Biochemist: A phenylalanine stands out at this site, on a helix it shares with an arginine and an aspartate. The target is a plasmid maintenance system killer protein from Gammaproteobacteria, and the design is a 92-residue minibinder.

The target sequence is MSYEFDDSDQRTRFDKSKHVSVSPSSMRKYHDWRRLIVDQNYSPKDAASAVGDSHYEQLKGKKFETYPIYSIRLNQTDRVTFIYPSSNSIKIINIGGHY

The binder starts as QPLLSEELSKNILEGLELIIEEAPKKQKKELKKLYKKVKKAIEKGDKKKLKKALNAVADYVEKNPSKDSSVLYFQLNFIAYRNQAIEILEKQ

Predicted structure:
């Protein structure tokens, strides 16, 4: 079962904000994580383990549009926050610095 | 004295390396030429050539946006680094 992967809100943020940037190594790790989920049918948690020391966690008490927020770390500063709108979909809330 | 900080220079070059790595075969040759121009301009401290090369990369990727969402982020991220660099260079 493949995940429906929605990062369109983040694409719009990057496109409109001429100065938003994330380190190339963080973008590489995000890219690898996304490909495992989309192309290899990994769960987001299993993909986080496969790309290394990503600290997959649910953010205690944090919600977006009623859904619990989850996080993986890209490096000491950058992380990805996301939600599961359904059993086979993931929506990216933020790529980069702290949520 | 270098034109850009070490960190920004590293991010520019590494960001372009990621774009090249994921680019279609027909784009790699041109992007590698531009990479060499950017790297050489940084190393020589040539402000005019650096601005020209950075803008040429940005123009190229804006005209050739990737259909792969993750690769598109590499391209957009490079444009942000170009903007930061141009801003710094214009103040010199």
């Amino acid at each position: 079962m493949s995940y429906e992967f929605d990062d369109s809100d983040q694409r719009t943020r990057f496109d409109k904000s001429k100065h938003v940037s994330v380190s190339p190594s963080s973008m590489r790790k995000y890219h690898d994580w996304r490909r495992l989920i989309v192309d290899q049918n990994y769960s987001p948690k299993d993909a986080a383990s496969a790309v290394g020391d990503s600290h997959y966690e649910q953010l205690k008490g944090k919600k977006f549009e009623t859904y619990p927020i989850y996080s993986i770390r890209l490096n000491q500063t950058d992380r990805v926050t996301f939600i599961y709108p359904s059993s086979n979909s993931i929506k990216i809330i933020n790529i980069g610095g702290h949520y | 004295q270098p034109l850009l900080s070490e960190e920004l220079s590293k991010n520019i070059l590494e960001g372009l390396e990621l774009i090249i790595e994921e680019a279609p075969k027909k784009q790699k040759k041109e992007l590698k030429k531009l990479y060499k121009k950017v790297k050489k301009a940084i190393e020589k401290g040539d402000k005019k050539k650096l601005k020209k090369a950075l803008n040429a990369v940005a123009d190229y990727v804006e005209k050739n946006p990737s259909k792969d969402s993750s690769v598109l982020y590499f391209q957009l991220n490079f444009i942000a680094y170009r903007n930061q660099a141009i801003e710094i260079l214009e103040k010199q």

How do they meet?

Structural biologist: The binder's first helix lies against the target's Pro24, Arg28 and Arg35. Its fourth helix runs past that phenylalanine, Phe14, and along the target loop containing Ser21 and Val22. All structures and outcomes here are model predictions, so experiments might show something different.

Biochemist: The first round changes the binder's Tyr73 to Phe, on the fourth helix. What happens?

Structural biologist: Predicted binding is improved, and this becomes the parent sequence, the design to beat. Tyrosine hydrogen-bonds to the target backbone at Asp7 and Arg11. Phenylalanine gives that up but still rests against those residues and the target's Gln10, Phe14, Met27, Tyr30 and Ile95. In such a hydrophobic setting, the hydroxyl may not repay the cost of shedding its water.

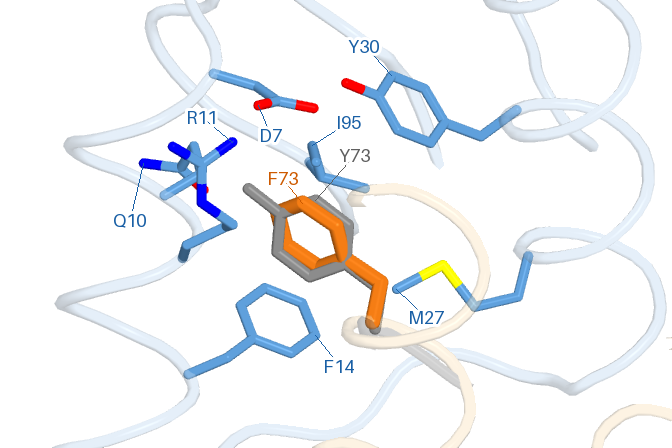
Binder Tyr73 to Phe near target Phe14, Met27 and Tyr30, with the old side chain gray, the new one orange and target residues blue. Only one of the repeated predictions is pictured each time, with dashes for its possible hydrogen bonds; a bond that most other predictions lack is treated as absent in the text.

Biochemist: What about Leu18 to Val, on the binder's first helix?

Structural biologist: That mutation is expected to hurt. Leucine covers the target's Pro24 and Arg28, whereas valine only grazes Arg28, probably because it is too short. The binder's Ala80 and Asn83 also lose contact with the target loop.

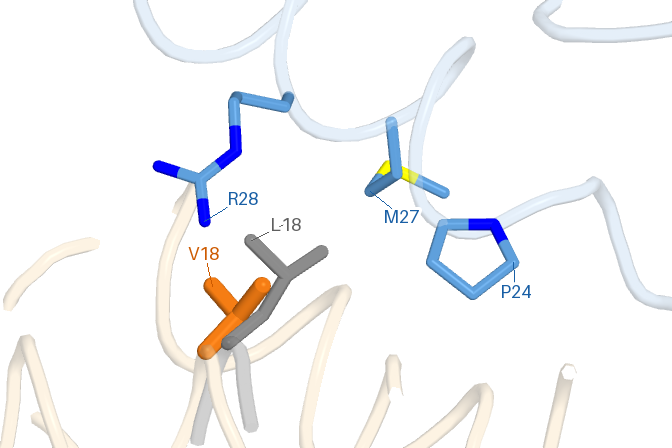
Binder Leu18 to Val, with target Pro24, Met27 and Arg28.

Biochemist: Back on the fourth helix, how does Leu76 to Asn fare?

Structural biologist: Predicted binding is reduced. Leucine lies against the target's Phe14 and Asp15, while asparagine just brushes Arg13 and Phe14. The binder's Phe73 also slips off Phe14, and new polar links to the target's Arg34 do not compensate. A polar amide seems a poor partner for the aromatic ring.

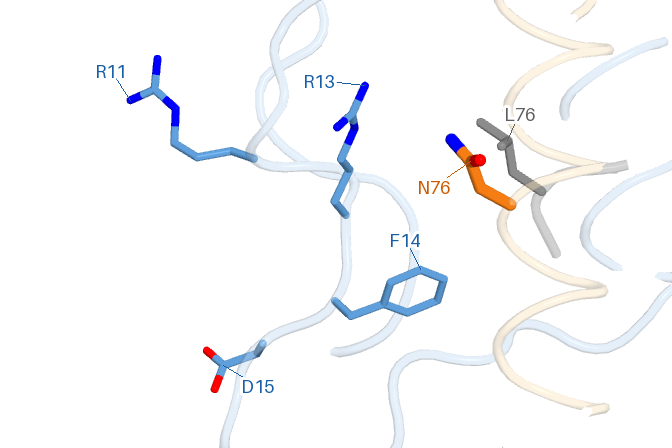
Binder Leu76 to Asn, with target Arg13, Phe14 and Asp15.

Biochemist: And Leu76 to Ala?

Structural biologist: This is expected to hurt too. Alanine hardly reaches the target's Phe14 and leaves Asp15, while the binder's Phe73 loses the target's Asp7 and Arg11. Being nonpolar is apparently not enough without some bulk.

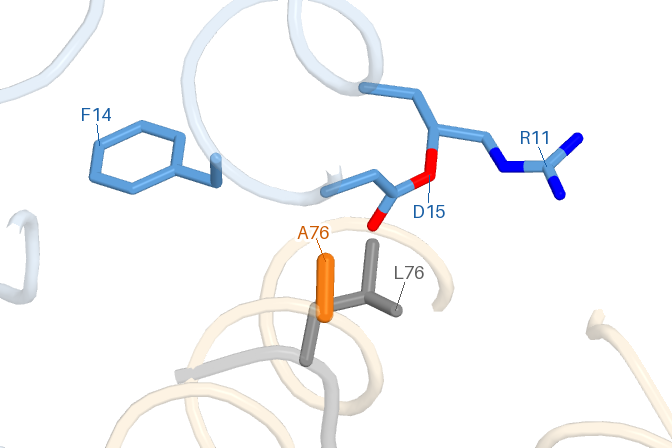
Binder Leu76 to Ala, with target Arg11, Phe14 and Asp15.

Biochemist: Suppose a round pairs Leu76 to Phe with Tyr81 to Ser, farther along that helix.

Structural biologist: Together they reduce predicted binding. Phenylalanine keeps leucine's contacts with the target's Phe14 and Asp15. Tyr81 lies over the target's Ser21 and Pro24 and hydrogen-bonds to the backbone of Val22, but serine retains only a faint touch on Ser21. The binder's Asn83 and Gln84 lose their hydrogen bonds to that loop too. I suspect the missing tyrosine, though the pair cannot settle it.

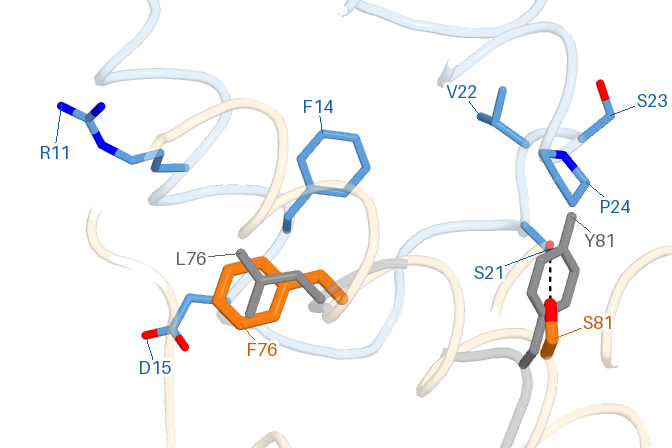
Binder Leu76 to Phe and Tyr81 to Ser, with target Phe14, Asp15, Ser21, Val22 and Pro24.

Biochemist: Does Glu14 to Asn, on the binder's first helix, make a difference?

Structural biologist: Predicted binding is essentially unchanged, so the parent sequence stays. Either side chain leans on the target's Pro24, a contact that seems to need no charge.

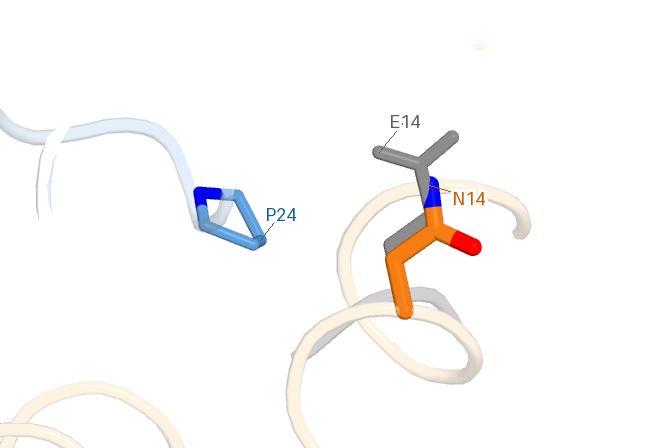
Binder Glu14 to Asn, with target Pro24.

Biochemist: What if the binder's Glu14 goes to Gln?

Structural biologist: It is expected neither to help nor to hurt appreciably. Glutamine keeps glutamate's length and its contact with the target's Pro24. The proline ring has no hydrogen-bonding groups to distinguish an acid from an amide, which may explain the tolerance.

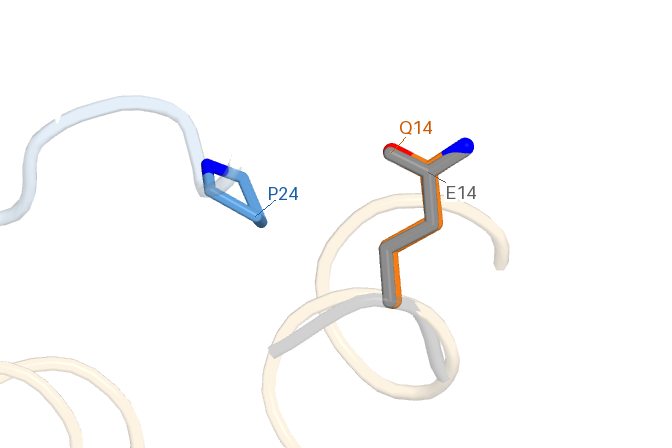
Binder Glu14 to Gln, with target Pro24.

Biochemist: Next comes Leu18 to Glu in the binder.

Structural biologist: That is expected to help, and it joins Phe73 in the parent sequence. Glutamate gives up leucine's contact with the target's Pro24, but stays against Arg28 and forms a salt bridge with it. The binder's Gln84 also gains contact with the target's His19. Unlike valine, both leucine and glutamate reach Arg28 well, and opposite charge plausibly adds to that.

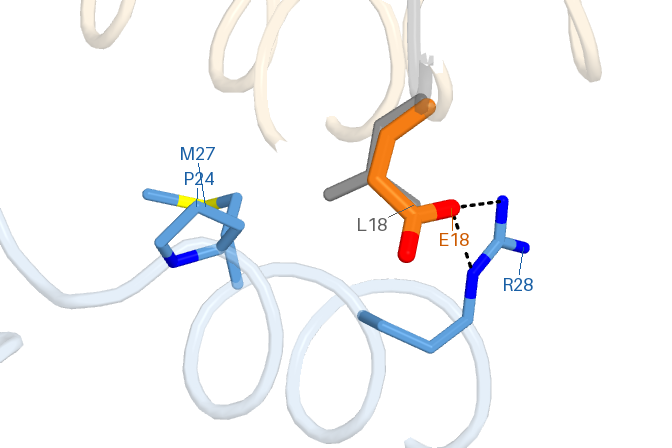
Binder Leu18 to Glu, with target Pro24, Met27 and Arg28.

Biochemist: How does the same substitution do on the fourth helix, Leu76 to Glu?

Structural biologist: Predicted binding is greatly reduced. Leucine's hold on the target's Phe14 and Asp15 disappears, and glutamate finds no lasting partner. A carboxylate is probably unwelcome beside an aromatic ring and another acid. The binder's Ser69 also loses its hydrogen bond to the target's Arg11, though it gains one to Arg34.

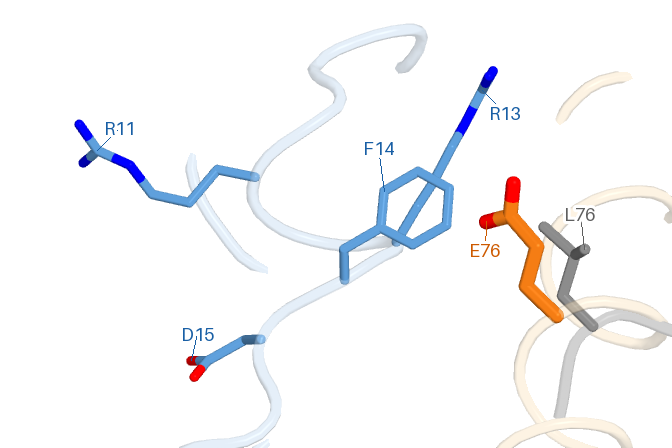
Binder Leu76 to Glu, with target Arg11, Phe14 and Asp15.

Biochemist: One helical turn earlier, what does Leu72 to Gln do?

Structural biologist: It leaves predicted binding about where it is, and is not kept. In the parent sequence this leucine only skims the target's Arg11, as does glutamine. The binder's Ser69 trades a hydrogen bond to the target's Asp7 for one to Arg34. Position 72 looks peripheral.

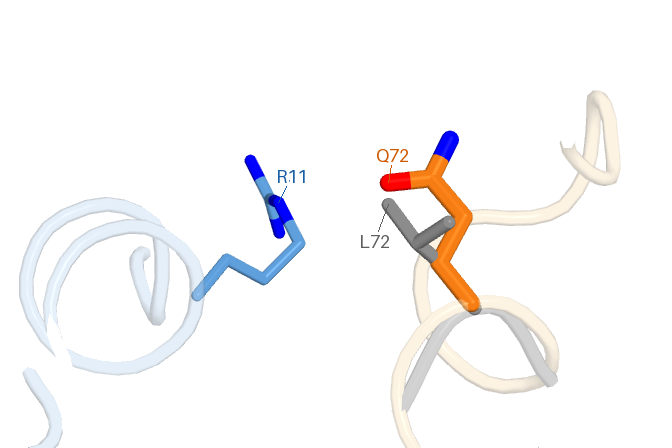
Binder Leu72 to Gln, with target Arg11.

Biochemist: Now two binder mutations together: Glu18 back to Leu, and Phe73 to Leu.

Structural biologist: Predicted binding is improved, and both enter the parent sequence. Leu18 exchanges the salt bridge for its earlier fit against the target's Pro24 and Arg28. Leu73 keeps the target's Arg11, Phe14, Met27 and Tyr30 while releasing Asp7, Gln10 and Ile95. Nearby, the binder's Ser70 gains contact with Tyr30, and its Asn77 with Phe14.

This design differs from the round-one parent sequence only at position 73, so leucine is favored over phenylalanine there. Perhaps the smaller side chain lets the helix settle better. Whether restoring Leu18 contributes anything is unknown.

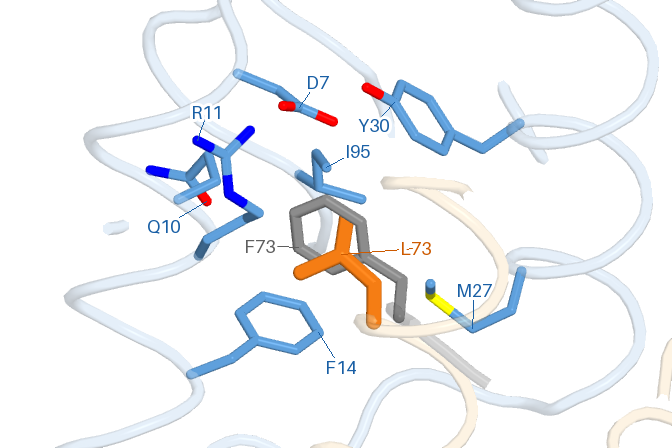
Binder Phe73 to Leu, with target Arg11, Phe14, Met27 and Tyr30.

Biochemist: What follows from Leu73 to Ala with Tyr81 to Glu?

Structural biologist: The pair is expected to hurt badly. The binder no longer has a reliably predicted placement, so I cannot describe new contacts. Alanine removes most of the side chain facing the target's Phe14, Met27 and Tyr30, and glutamate replaces the ring over Ser21 and Pro24. Either change, or both, could be responsible.

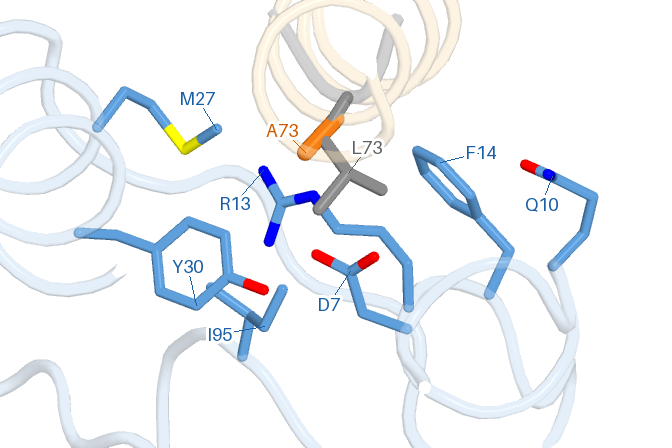
Binder Leu73 to Ala, with target Phe14, Met27 and Tyr30.

Biochemist: And Glu22 to Ala, on the first helix, with Tyr81 to Thr?

Structural biologist: Predicted binding is reduced. Glu22 touches the target's His31 and forms a salt bridge with Arg35, and alanine does neither. Threonine hydrogen-bonds to the target's Ser21 but loses tyrosine's contact with Pro24 and its bond to the Val22 backbone. Both mutations remove plausible supports, so I cannot divide the blame.

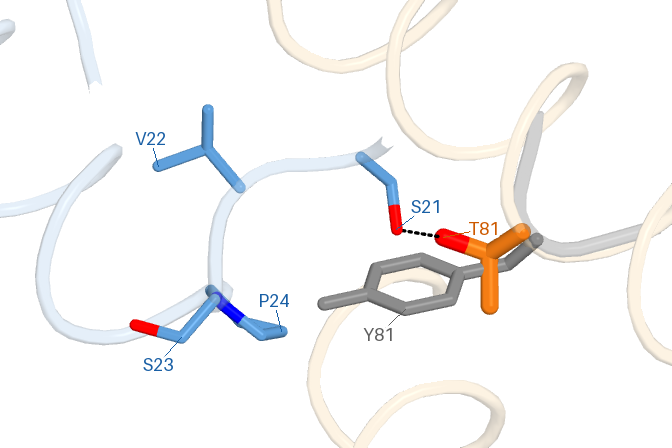
Binder Tyr81 to Thr, with target Ser21, Val22 and Pro24.

Biochemist: What about Ser69 to Tyr, near the start of the binder's fourth helix?

Structural biologist: There is a large reduction in predicted binding. Serine hydrogen-bonds to the target's Asp7 and Arg11, while tyrosine makes only glancing contact with them and Arg34. The neighboring binder residue Asp68 loses its salt bridge to Arg34, and Ser70 comes off the target's Tyr30. The ring may be too bulky for this polar network.

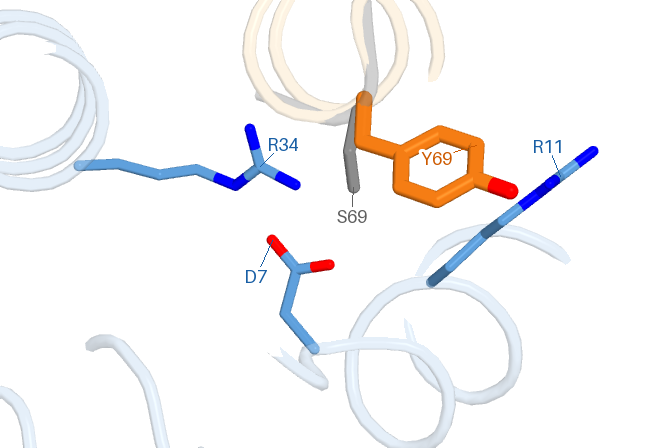
Binder Ser69 to Tyr, with target Asp7, Arg11 and Arg34.

Biochemist: How about Leu76 to Val alongside its neighbor, Asn77 to Gln?

Structural biologist: Those are expected to hurt substantially. Valine still meets the target's Phe14 and Asp15. Glutamine keeps asparagine's contact with Phe14 and its hydrogen bond to the Val22 backbone, but lies against Val20 instead of Ser21 and Val22. The binder's Tyr81 and Gln84 lose Ser21. The longer amide might displace the loop, or valine might suit the helix poorly, but the contacts do not fully explain so large a drop.

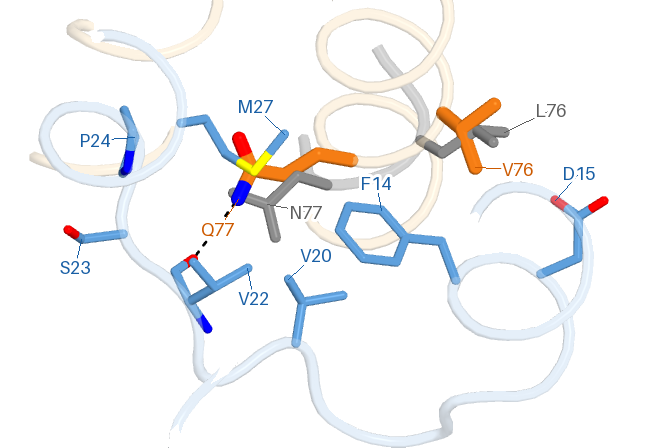
Binder Leu76 to Val and Asn77 to Gln, with target Phe14, Asp15, Val20 and Val22.

Biochemist: On the binder's first helix, what comes of Glu14 to Ser with Glu22 to Arg?

Structural biologist: The combination reduces predicted binding. Serine still touches the target's Pro24. Arginine replaces the salt bridge to the target's Arg35 with a like charge close by, and the binder's Asp68 loses its bridge to Arg34. Repulsion is the likelier cause, given the earlier tolerance at binder position 14, but neither mutation appears alone.

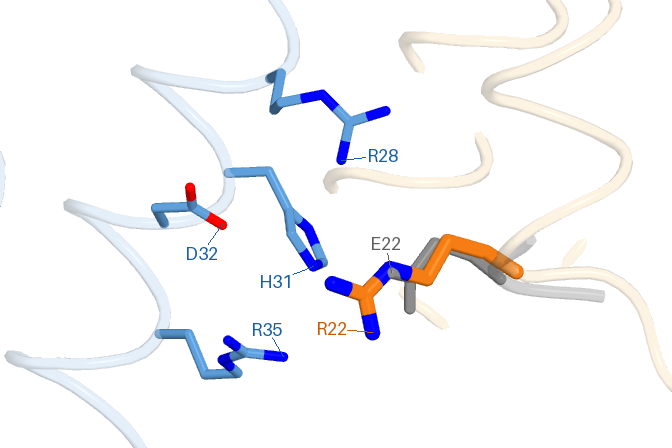
Binder Glu22 to Arg, with target Arg28, His31 and Arg35.

Biochemist: Which design comes out best overall?

Structural biologist: The parent sequence from round eleven. Its only net mutation is Tyr73 to Leu, yet predicted binding is greatly improved over the start, and the interface is modelled with confidence.

Its sequence is QPLLSEELSKNILEGLELIIEEAPKKQKKELKKLYKKVKKAIEKGDKKKLKKALNAVADYVEKNPSKDSSVLLFQLNFIAYRNQAIEILEKQ

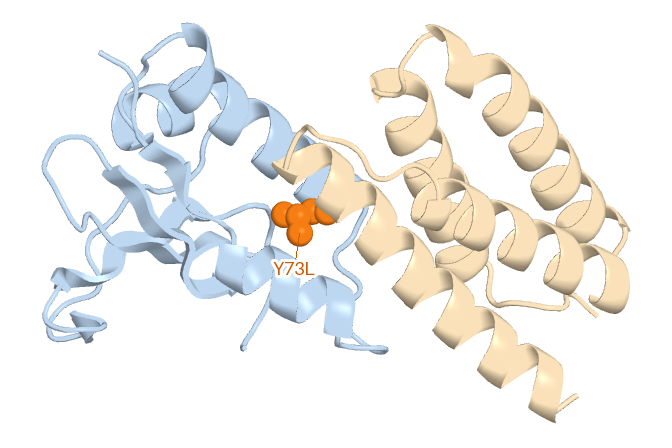
The final complex, with the target pale blue, the binder pale orange and the side chain that differs from the start, Leu73, as orange spheres.

Biochemist: So what does this target want from a binder?

Structural biologist: The predictions favor medium-sized hydrophobic side chains around the target's Phe14. At binder position 73, leucine does better than phenylalanine, which does better than tyrosine. At 76 they favor leucine and disfavor alanine, asparagine and especially glutamate. Binder position 69 appears to need a small hydrogen-bonding residue such as serine, rather than a bulky ring.

Along the target loop, they favor keeping the binder's Asn77 and Tyr81, which both bond to the Val22 backbone, although that evidence comes from paired mutations. Facing the target's Arg28, Arg34 and Arg35, the best model uses the binder's Glu21, Asp68 and Glu22, and a positive charge at 22 looks best avoided. Binder position 18 suits leucine or glutamate, long enough to reach Arg28, but not valine. Binder positions 14 and 72 tolerate the polar replacements tried, so they seem to offer the most freedom.